Substitutions in a nanobody directed at ribosomal protein bL28

The target was large ribosomal subunit protein bL28: MSRVCELTGKAVLTGNNVSHANNKTKRRFLPNLCQVTLISDALNQRYRLRVSAAALRSVEHRGGLDAFLIKASENELSMRARLLRRQIVKKTAEAAAA

The starting binder was a nanobody (VHH): QVQLVESGGGLVQAGGSLRLSCAASGFTDSNYIVAWFRRAPGKEREFVAAITIESGYAFYTDSVKGRFTISRDHAKNTVSLQMNSLRPEDTAVYYCATKNFSTRPVYWGQGTRVTVSA

Predicted starting complex, target first:
Amino acid sequence: MSRVCELTGKAVLTGNNVSHANNKTKRRFLPNLCQVTLISDALNQRYRLRVSAAALRSVEHRGGLDAFLIKASENELSMRARLLRRQIVKKTAEAAAA
Amino acid sequence: QVQLVESGGGLVQAGGSLRLSCAASGFTDSNYIVAWFRRAPGKEREFVAAITIESGYAFYTDSVKGRFTISRDHAKNTVSLQMNSLRPEDTAVYYCATKNFSTRPVYWGQGTRVTVSA
């Protein structure tokens, strides 16, 4: 069963590419998806999303969902995230007109 | 202190091209958009195009898609609007504006006049 990060579109099922050579850890799993609620201030909406731990850290580092989407490159985002970005940019630009 | 300075306006024949520039200064991060608006005589200000500074994602109003291209230069903190295939209906004062997602104020430039003659 594939699991896909709803912000980045990356799958986490294969687990191939994580190495613990030189580490005595008992873990060999990639980070799991986290179910989180993220808020878009620009859209005044809450989104319940399944996201990778890496994506969630990036959201937090960049200062929230809106900032994450605005700073991300196109190939970094899932289709759903690209649609959210379009909506946020449109809403923000329209609000500036007021 | 955020400051925006537009340039590049002028008179051009229909079918011609102009390139507008918006020089932005005073930002402490790249967490903002720059947008172009225009106001034609007797009309309300309308949105033309916007770009996200960090990622370069561009968004256009339908009437200018395919004719106008917005771009940015990270190193110079400038945003450009390349306007091709100009029509008399594009005649307006063009303004750049910016909105920082973290701080919420909107900043405006002074405007640059574009006149497209038939």

Residues are numbered sequentially along each chain, not by an antibody scheme. All structures and binding effects here were computed, and none was measured.

The site was largely helical. Binder T52, E54 and S55 in CDR2 gathered around target I70 and K71, while binder Y57 and F59 covered target R85, R86, V89 and K90. In CDR3, F101 lay against target I70, I88 and T92, and framework aromatics met target A93, A96 and A97. Each variant was built on and compared with the parent, the best design up to that point.

When T52Q+R104L was introduced, predicted binding weakened. Binder T52 had rested against target I70, whereas R104 in CDR3 had no stable partner. The variant could not be placed reliably on the target. A longer, polar glutamine may have fitted poorly beside isoleucine, but the two substitutions were not separated.

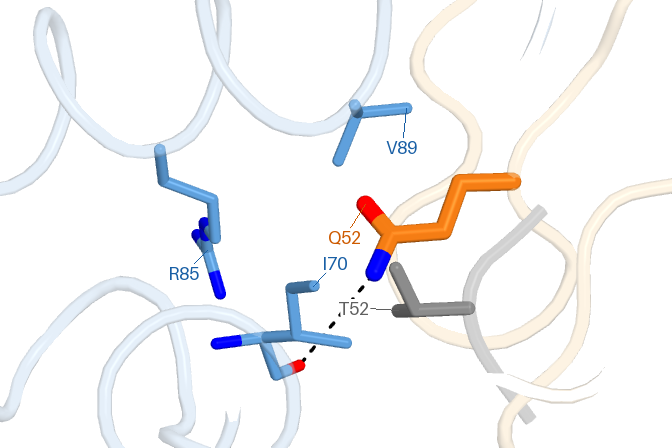
T52Q near target I70, R85 and V89, with the old side chain gray, the new one orange and target residues blue. In every panel, a dashed line is a polar contact in that particular model; a bond that most other predictions lack is treated as absent in the text.

With Y32D+S102R, predicted affinity rose, and this variant became the parent. Position 32 in CDR1 made no lasting contact as either residue, while the longer R102 just reached target R62 and G63. Such sparse contacts did not explain the gain.

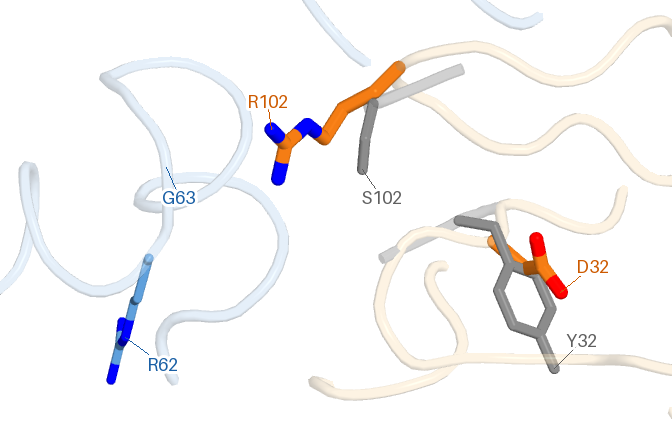
S102R and Y32D, with target R62 and G63.

In the model, S30D appeared to leave binding no better or worse. The CDR1 serine had grazed target K71, but aspartate formed no salt bridge there, and the hydrogen bond from binder N31 to that lysine disappeared. Nearby opposite charges do not necessarily pair.

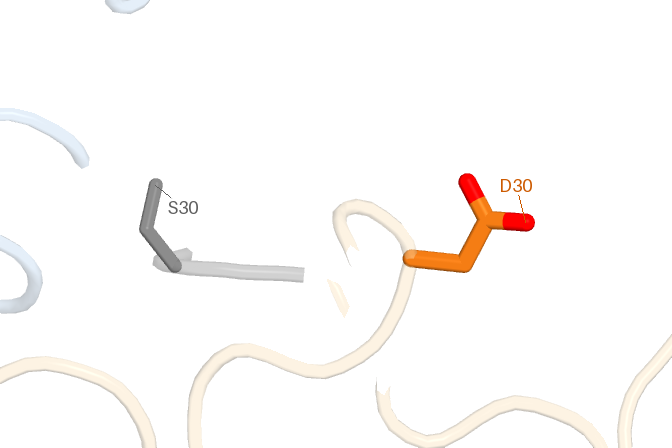
S30D, with the parent laid onto the variant's pose.

The modelled interaction of the N31Q+R102Q variant kept about the strength of the parent's. Q31, one methylene longer than asparagine, lost the hydrogen bond to target K71, while Q102 still brushed target R62 and G63. Neither that bond nor the charge at binder position 102 seemed essential.

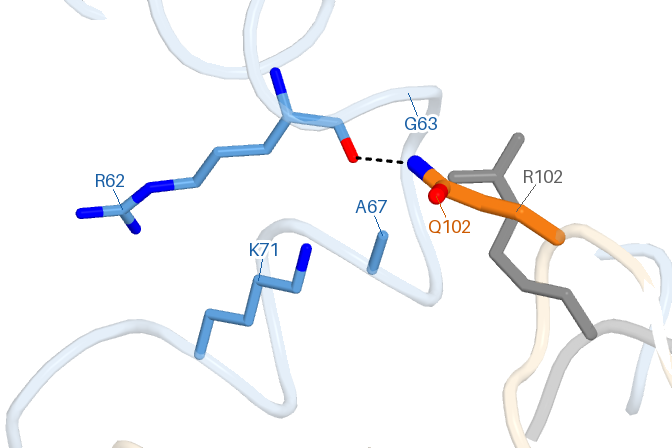
R102Q near target R62, G63, A67 and K71.

When T52Q+V106A was introduced, predicted binding weakened greatly. Binder T52 had contacted target I70, and V106 in CDR3 had contacted target A96, but the variant had no dependable binding geometry. Both variants carrying T52Q had now fared badly, suggesting that compact threonine suited this spot.

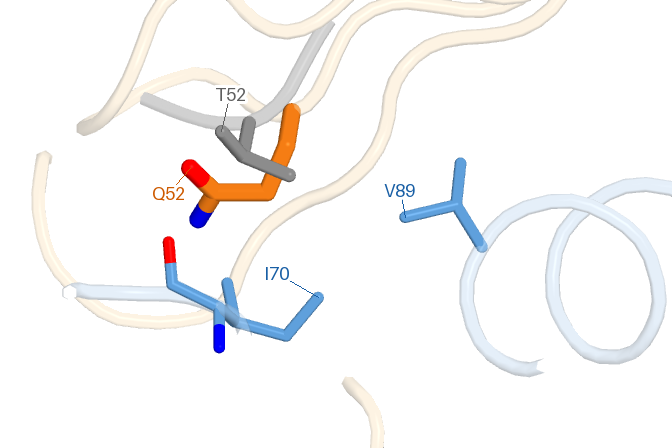
T52Q near target I70 and V89.

With N31F+R102S, computed affinity stayed about where it was. Phenylalanine could not keep the hydrogen bond to target K71 and found no steady packing in exchange, while serine gave up the faint contact with target R62 and G63. Both binder positions again looked tolerant.

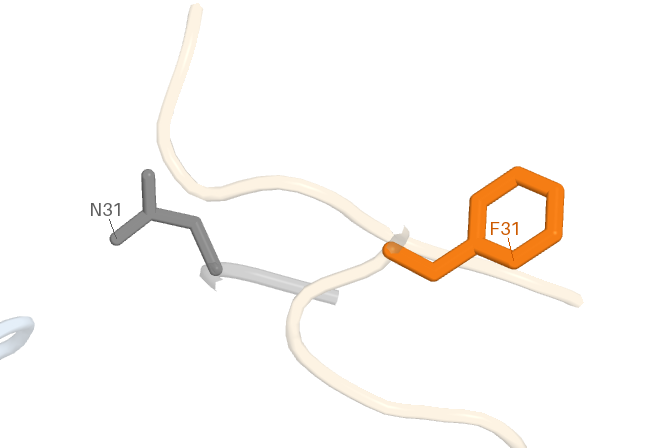
N31F, with the parent laid onto the variant's pose.

In the model, S30D+F101Y made little difference to binding. The parent's F101 lay among target A42, D66, I70, I88 and T92. Tyrosine, which adds a hydroxyl, traded target I88 for A67 and hydrogen-bonded to its backbone. Binder I33 and K99 picked up target V89 and A96, respectively, but binder positions 30 and 31 again lost their links to target K71. Gains and losses may have cancelled.

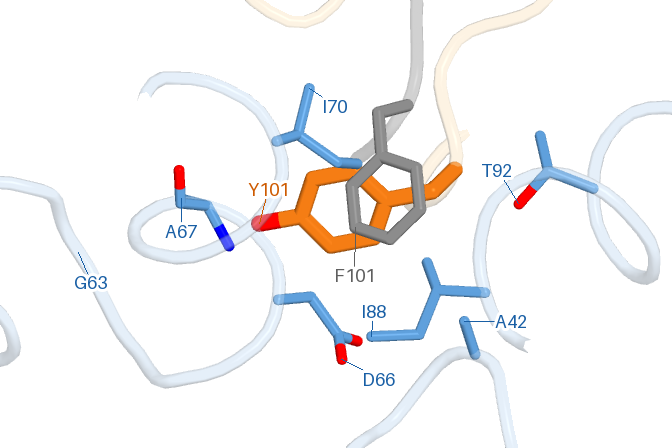
F101Y among target A42, G63, D66, A67, I70, I88 and T92.

The predicted interaction of the Y57N+F101H variant lost much strength against the parent, and no trustworthy pose emerged. Binder Y57 had spanned target R85, R86 and V89, and F101 had filled the patch around target I70. Smaller, more polar residues probably sacrificed packing, though either substitution could have been responsible.

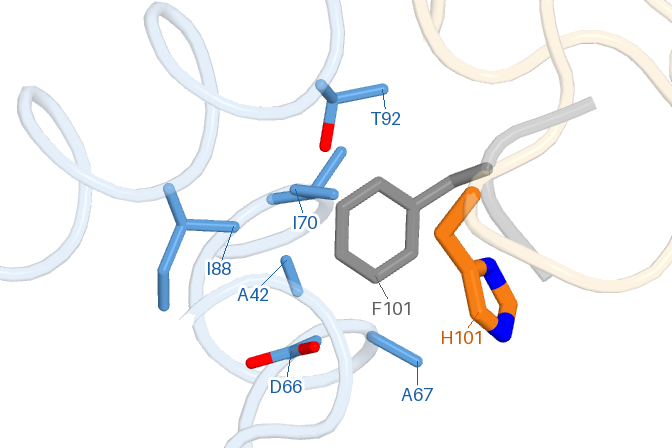
F101H among target A42, D66, A67, I70, I88 and T92.

When F101Y+T103S was introduced, predicted binding stayed about the same. Y101 again hydrogen-bonded to the backbone of target A67, but left target A42, I88 and T92, perhaps an even trade. Binder position 103 remained without a steady partner, and framework W108 gained contact with target A97.

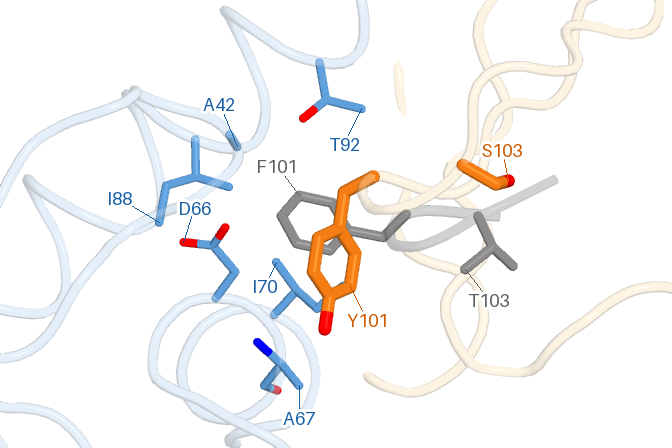
F101Y and T103S, with target A42, D66, A67, I70, I88 and T92.

With S55G+R102F, expected affinity held level. Binder S55 had hydrogen-bonded to the backbone of target I70 and leaned on target K71, whereas glycine, lacking a side chain, only skimmed target I70 through E74. F102 found no stable partner, and binder F101 lost target T92. The serine's hydrogen bond therefore seemed dispensable.

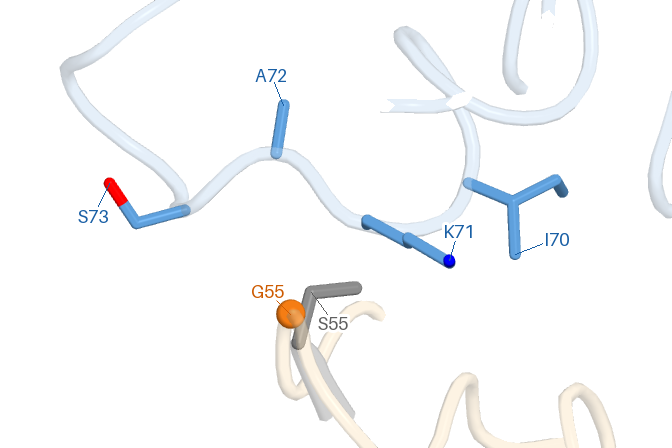
S55G near target I70, K71, A72 and S73.

In the model, Y57F+F59W left the nanobody worse at binding. F57 still met target R85, R86 and V89, and W59 still met target R86, V89 and K90, so the contacts did not account for the decline. The missing hydroxyl or the bulkier indole may have suited this helical surface less well.

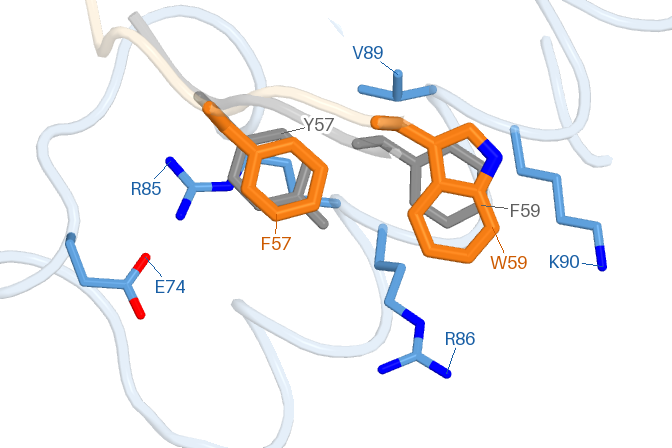
Y57F and F59W, with target E74, R85, R86, V89 and K90.

The computed interaction of the K99R+F101Y variant roughly matched the parent's. R99 in CDR3 preserved the positive charge and the contact with target T92, while Y101 settled on target D66, A67 and I70. New contacts from binder I33 to target V89 and binder F47 to target E94 brought no net benefit.

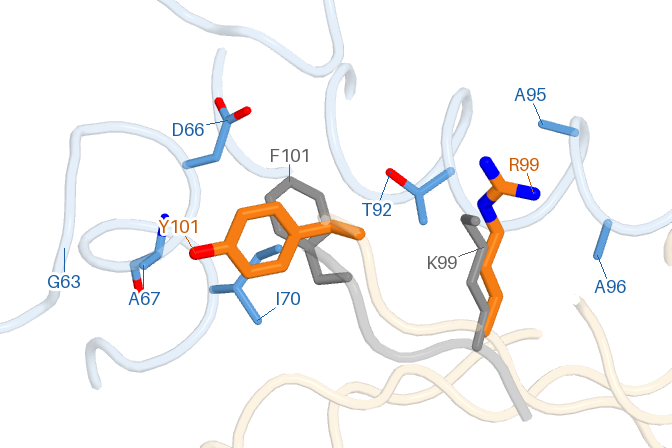
F101Y and K99R, with target G63, D66, A67, I70, T92, A95 and A96.

When F101Y+V106A was introduced, predicted binding improved, and both substitutions were carried forward. Y101 again lay on target D66, A67 and I70, and the smaller A106 retained target A96. Binder I33 gained target A93, and binder K99 gained target A95 and A96. Since other pairings with F101Y had been neutral, alanine may have let this alanine-rich helix sit closer, although V106A was never tested alone.

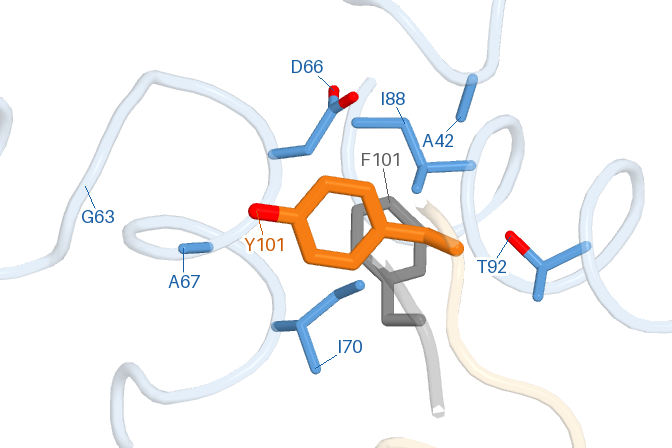
F101Y among target A42, G63, D66, A67, I70, I88 and T92.

With the reversion D32Y, predicted affinity fell. Aspartate had lightly touched target I70, while tyrosine held no steady contact. Binder F37 lost target A96 and binder K99 lost target A95 and A96, although binder R45 gained a hydrogen bond to the backbone of target A97. This single substitution supported keeping D32, which perhaps acted indirectly on how the binder sat.

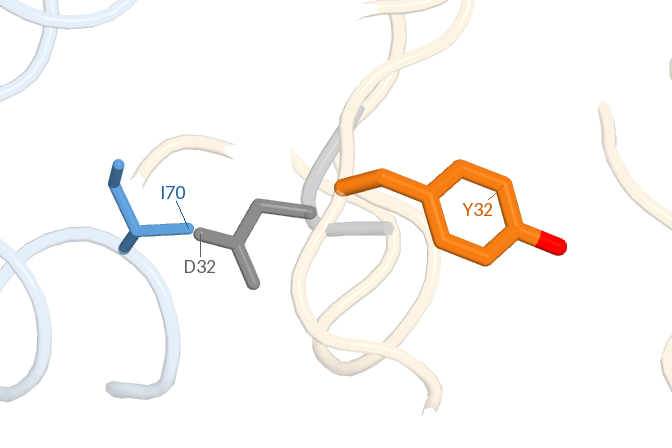
D32Y near target I70.

In the model, Y57L+Y101K left the nanobody far worse at binding, with no reliable placement. It removed one ring from target R85, R86 and V89 and another from target D66, A67 and I70. Branched leucine and flexible lysine probably could not replace those flat surfaces, even with an acidic target residue nearby.

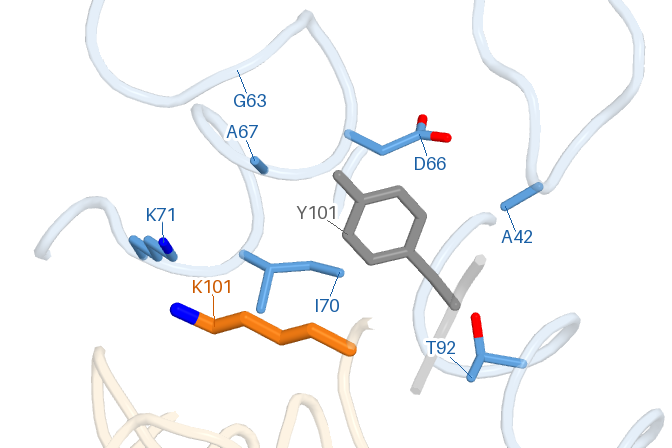
Y101K laid onto the parent's pose, with target A42, G63, D66, A67, I70, K71 and T92.

The predicted interaction of the N100H variant gained strength, making it the new parent. Both asparagine and histidine at this CDR3 position only grazed target T92, so the contacts offered no explanation. The ring may have helped to shape the loop beside binder Y101.

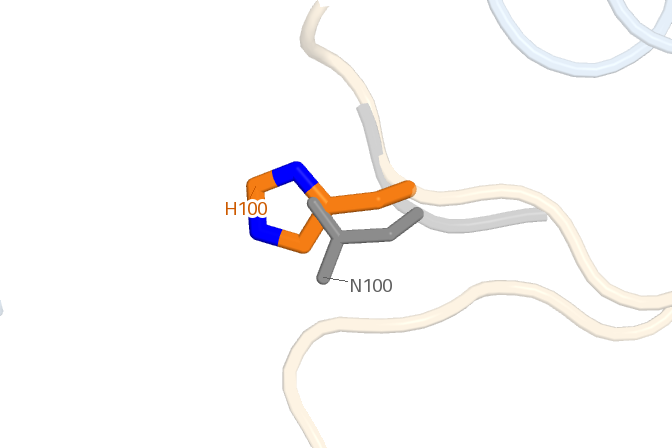
N100H in the binder.

When Y57W+Y101R was introduced, predicted binding weakened sharply, and the pose became uncertain. The parent's Y57 had covered target R85, R86 and V89, and its Y101 had covered target A42, D66, A67 and I70. Tryptophan may have been too large for the first patch, or arginine too polar for the second.

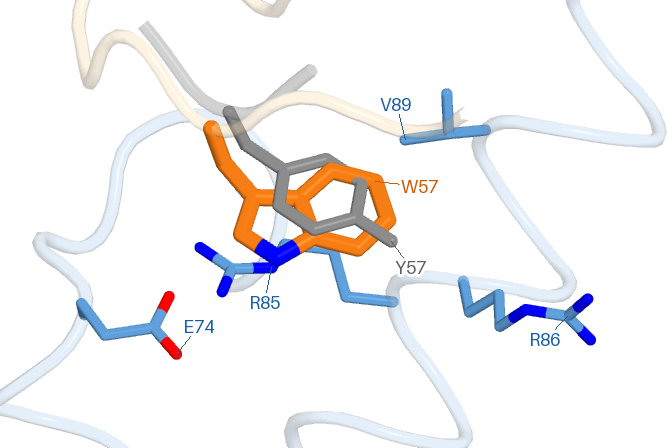
Y57W near target E74, R85, R86 and V89.

With Y57H, computed affinity fell steeply. Histidine left target R86 and V89 and lay against target S73, E74 and R85. It hydrogen-bonded to target E74 and R85 and to the target backbone at A72 and E74, while binder F59 exchanged target K90 for V89. The added polar bonds apparently could not repay the loss of tyrosine's packing against valine and the arginine side chains.

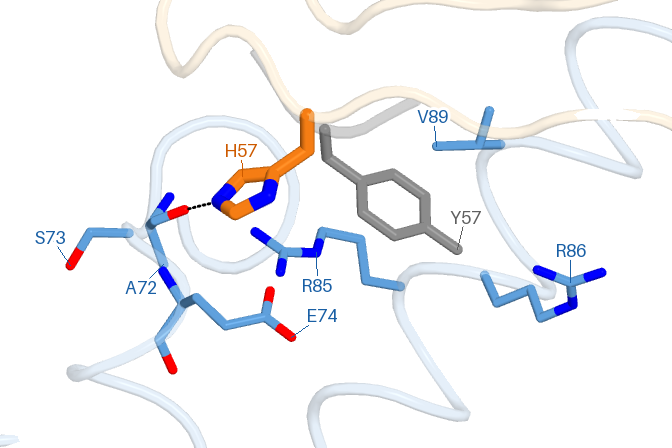
Y57H near target A72, S73, E74, R85, R86 and V89.

In the model, Y101H appeared to leave binding essentially unchanged, and the parent was retained. Histidine kept target D66, A67 and I70 but lost A42, while binder D32 gained packing against target I70. A smaller ring thus seemed sufficient here, which pointed to Y57N as the likelier problem in Y57N+F101H.

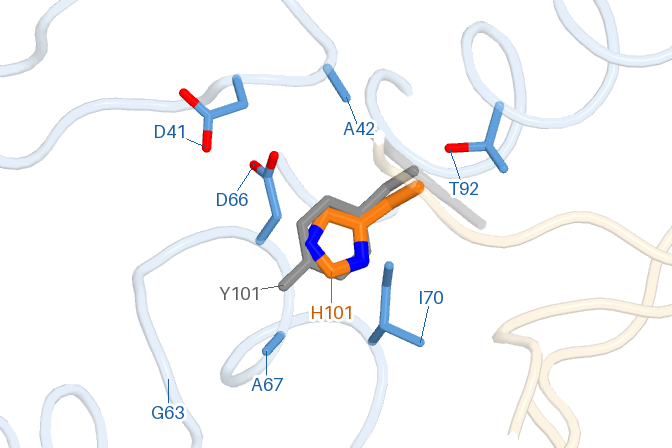
Y101H among target D41, A42, G63, D66, A67, I70 and T92.

The best design overall carried Y32D+N100H+F101Y+S102R+V106A: QVQLVESGGGLVQAGGSLRLSCAASGFTDSNDIVAWFRRAPGKEREFVAAITIESGYAFYTDSVKGRFTISRDHAKNTVSLQMNSLRPEDTAVYYCATKHYRTRPAYWGQGTRVTVSA

It was predicted to bind far better than the starting nanobody, with moderate confidence in the interface. In this complex, binder R102 formed a salt bridge with target D41, while binder K65 remained near the like charge of target R86.

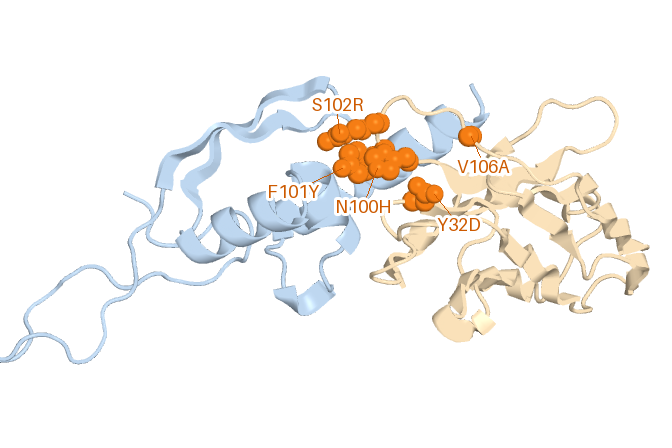
The whole final complex, with the target pale blue, the binder pale orange and side chains that differ from the start as orange spheres.

For this target, the predictions favored a binder with rings on two patches: tyrosine at 57, alongside phenylalanine at 59, over the target helix from R85 to K90, and phenylalanine, tyrosine or histidine at 101 beside target D66 and I70. They also favored compact threonine at binder position 52, aspartate at 32 and histidine at 100. Alanine at 106, in combination with Y101, suited the target's alanine-rich end, which binder K99 and the framework aromatics also covered. Binder positions 30, 31, 55, 102 and 103 tolerated the substitutions tried. The changes to avoid were replacing Y57 and, on evidence from paired substitutions only, T52Q, F59W or a long cationic side chain at 101. Preserving aromatic packing appeared to matter more than adding hydrogen bonds.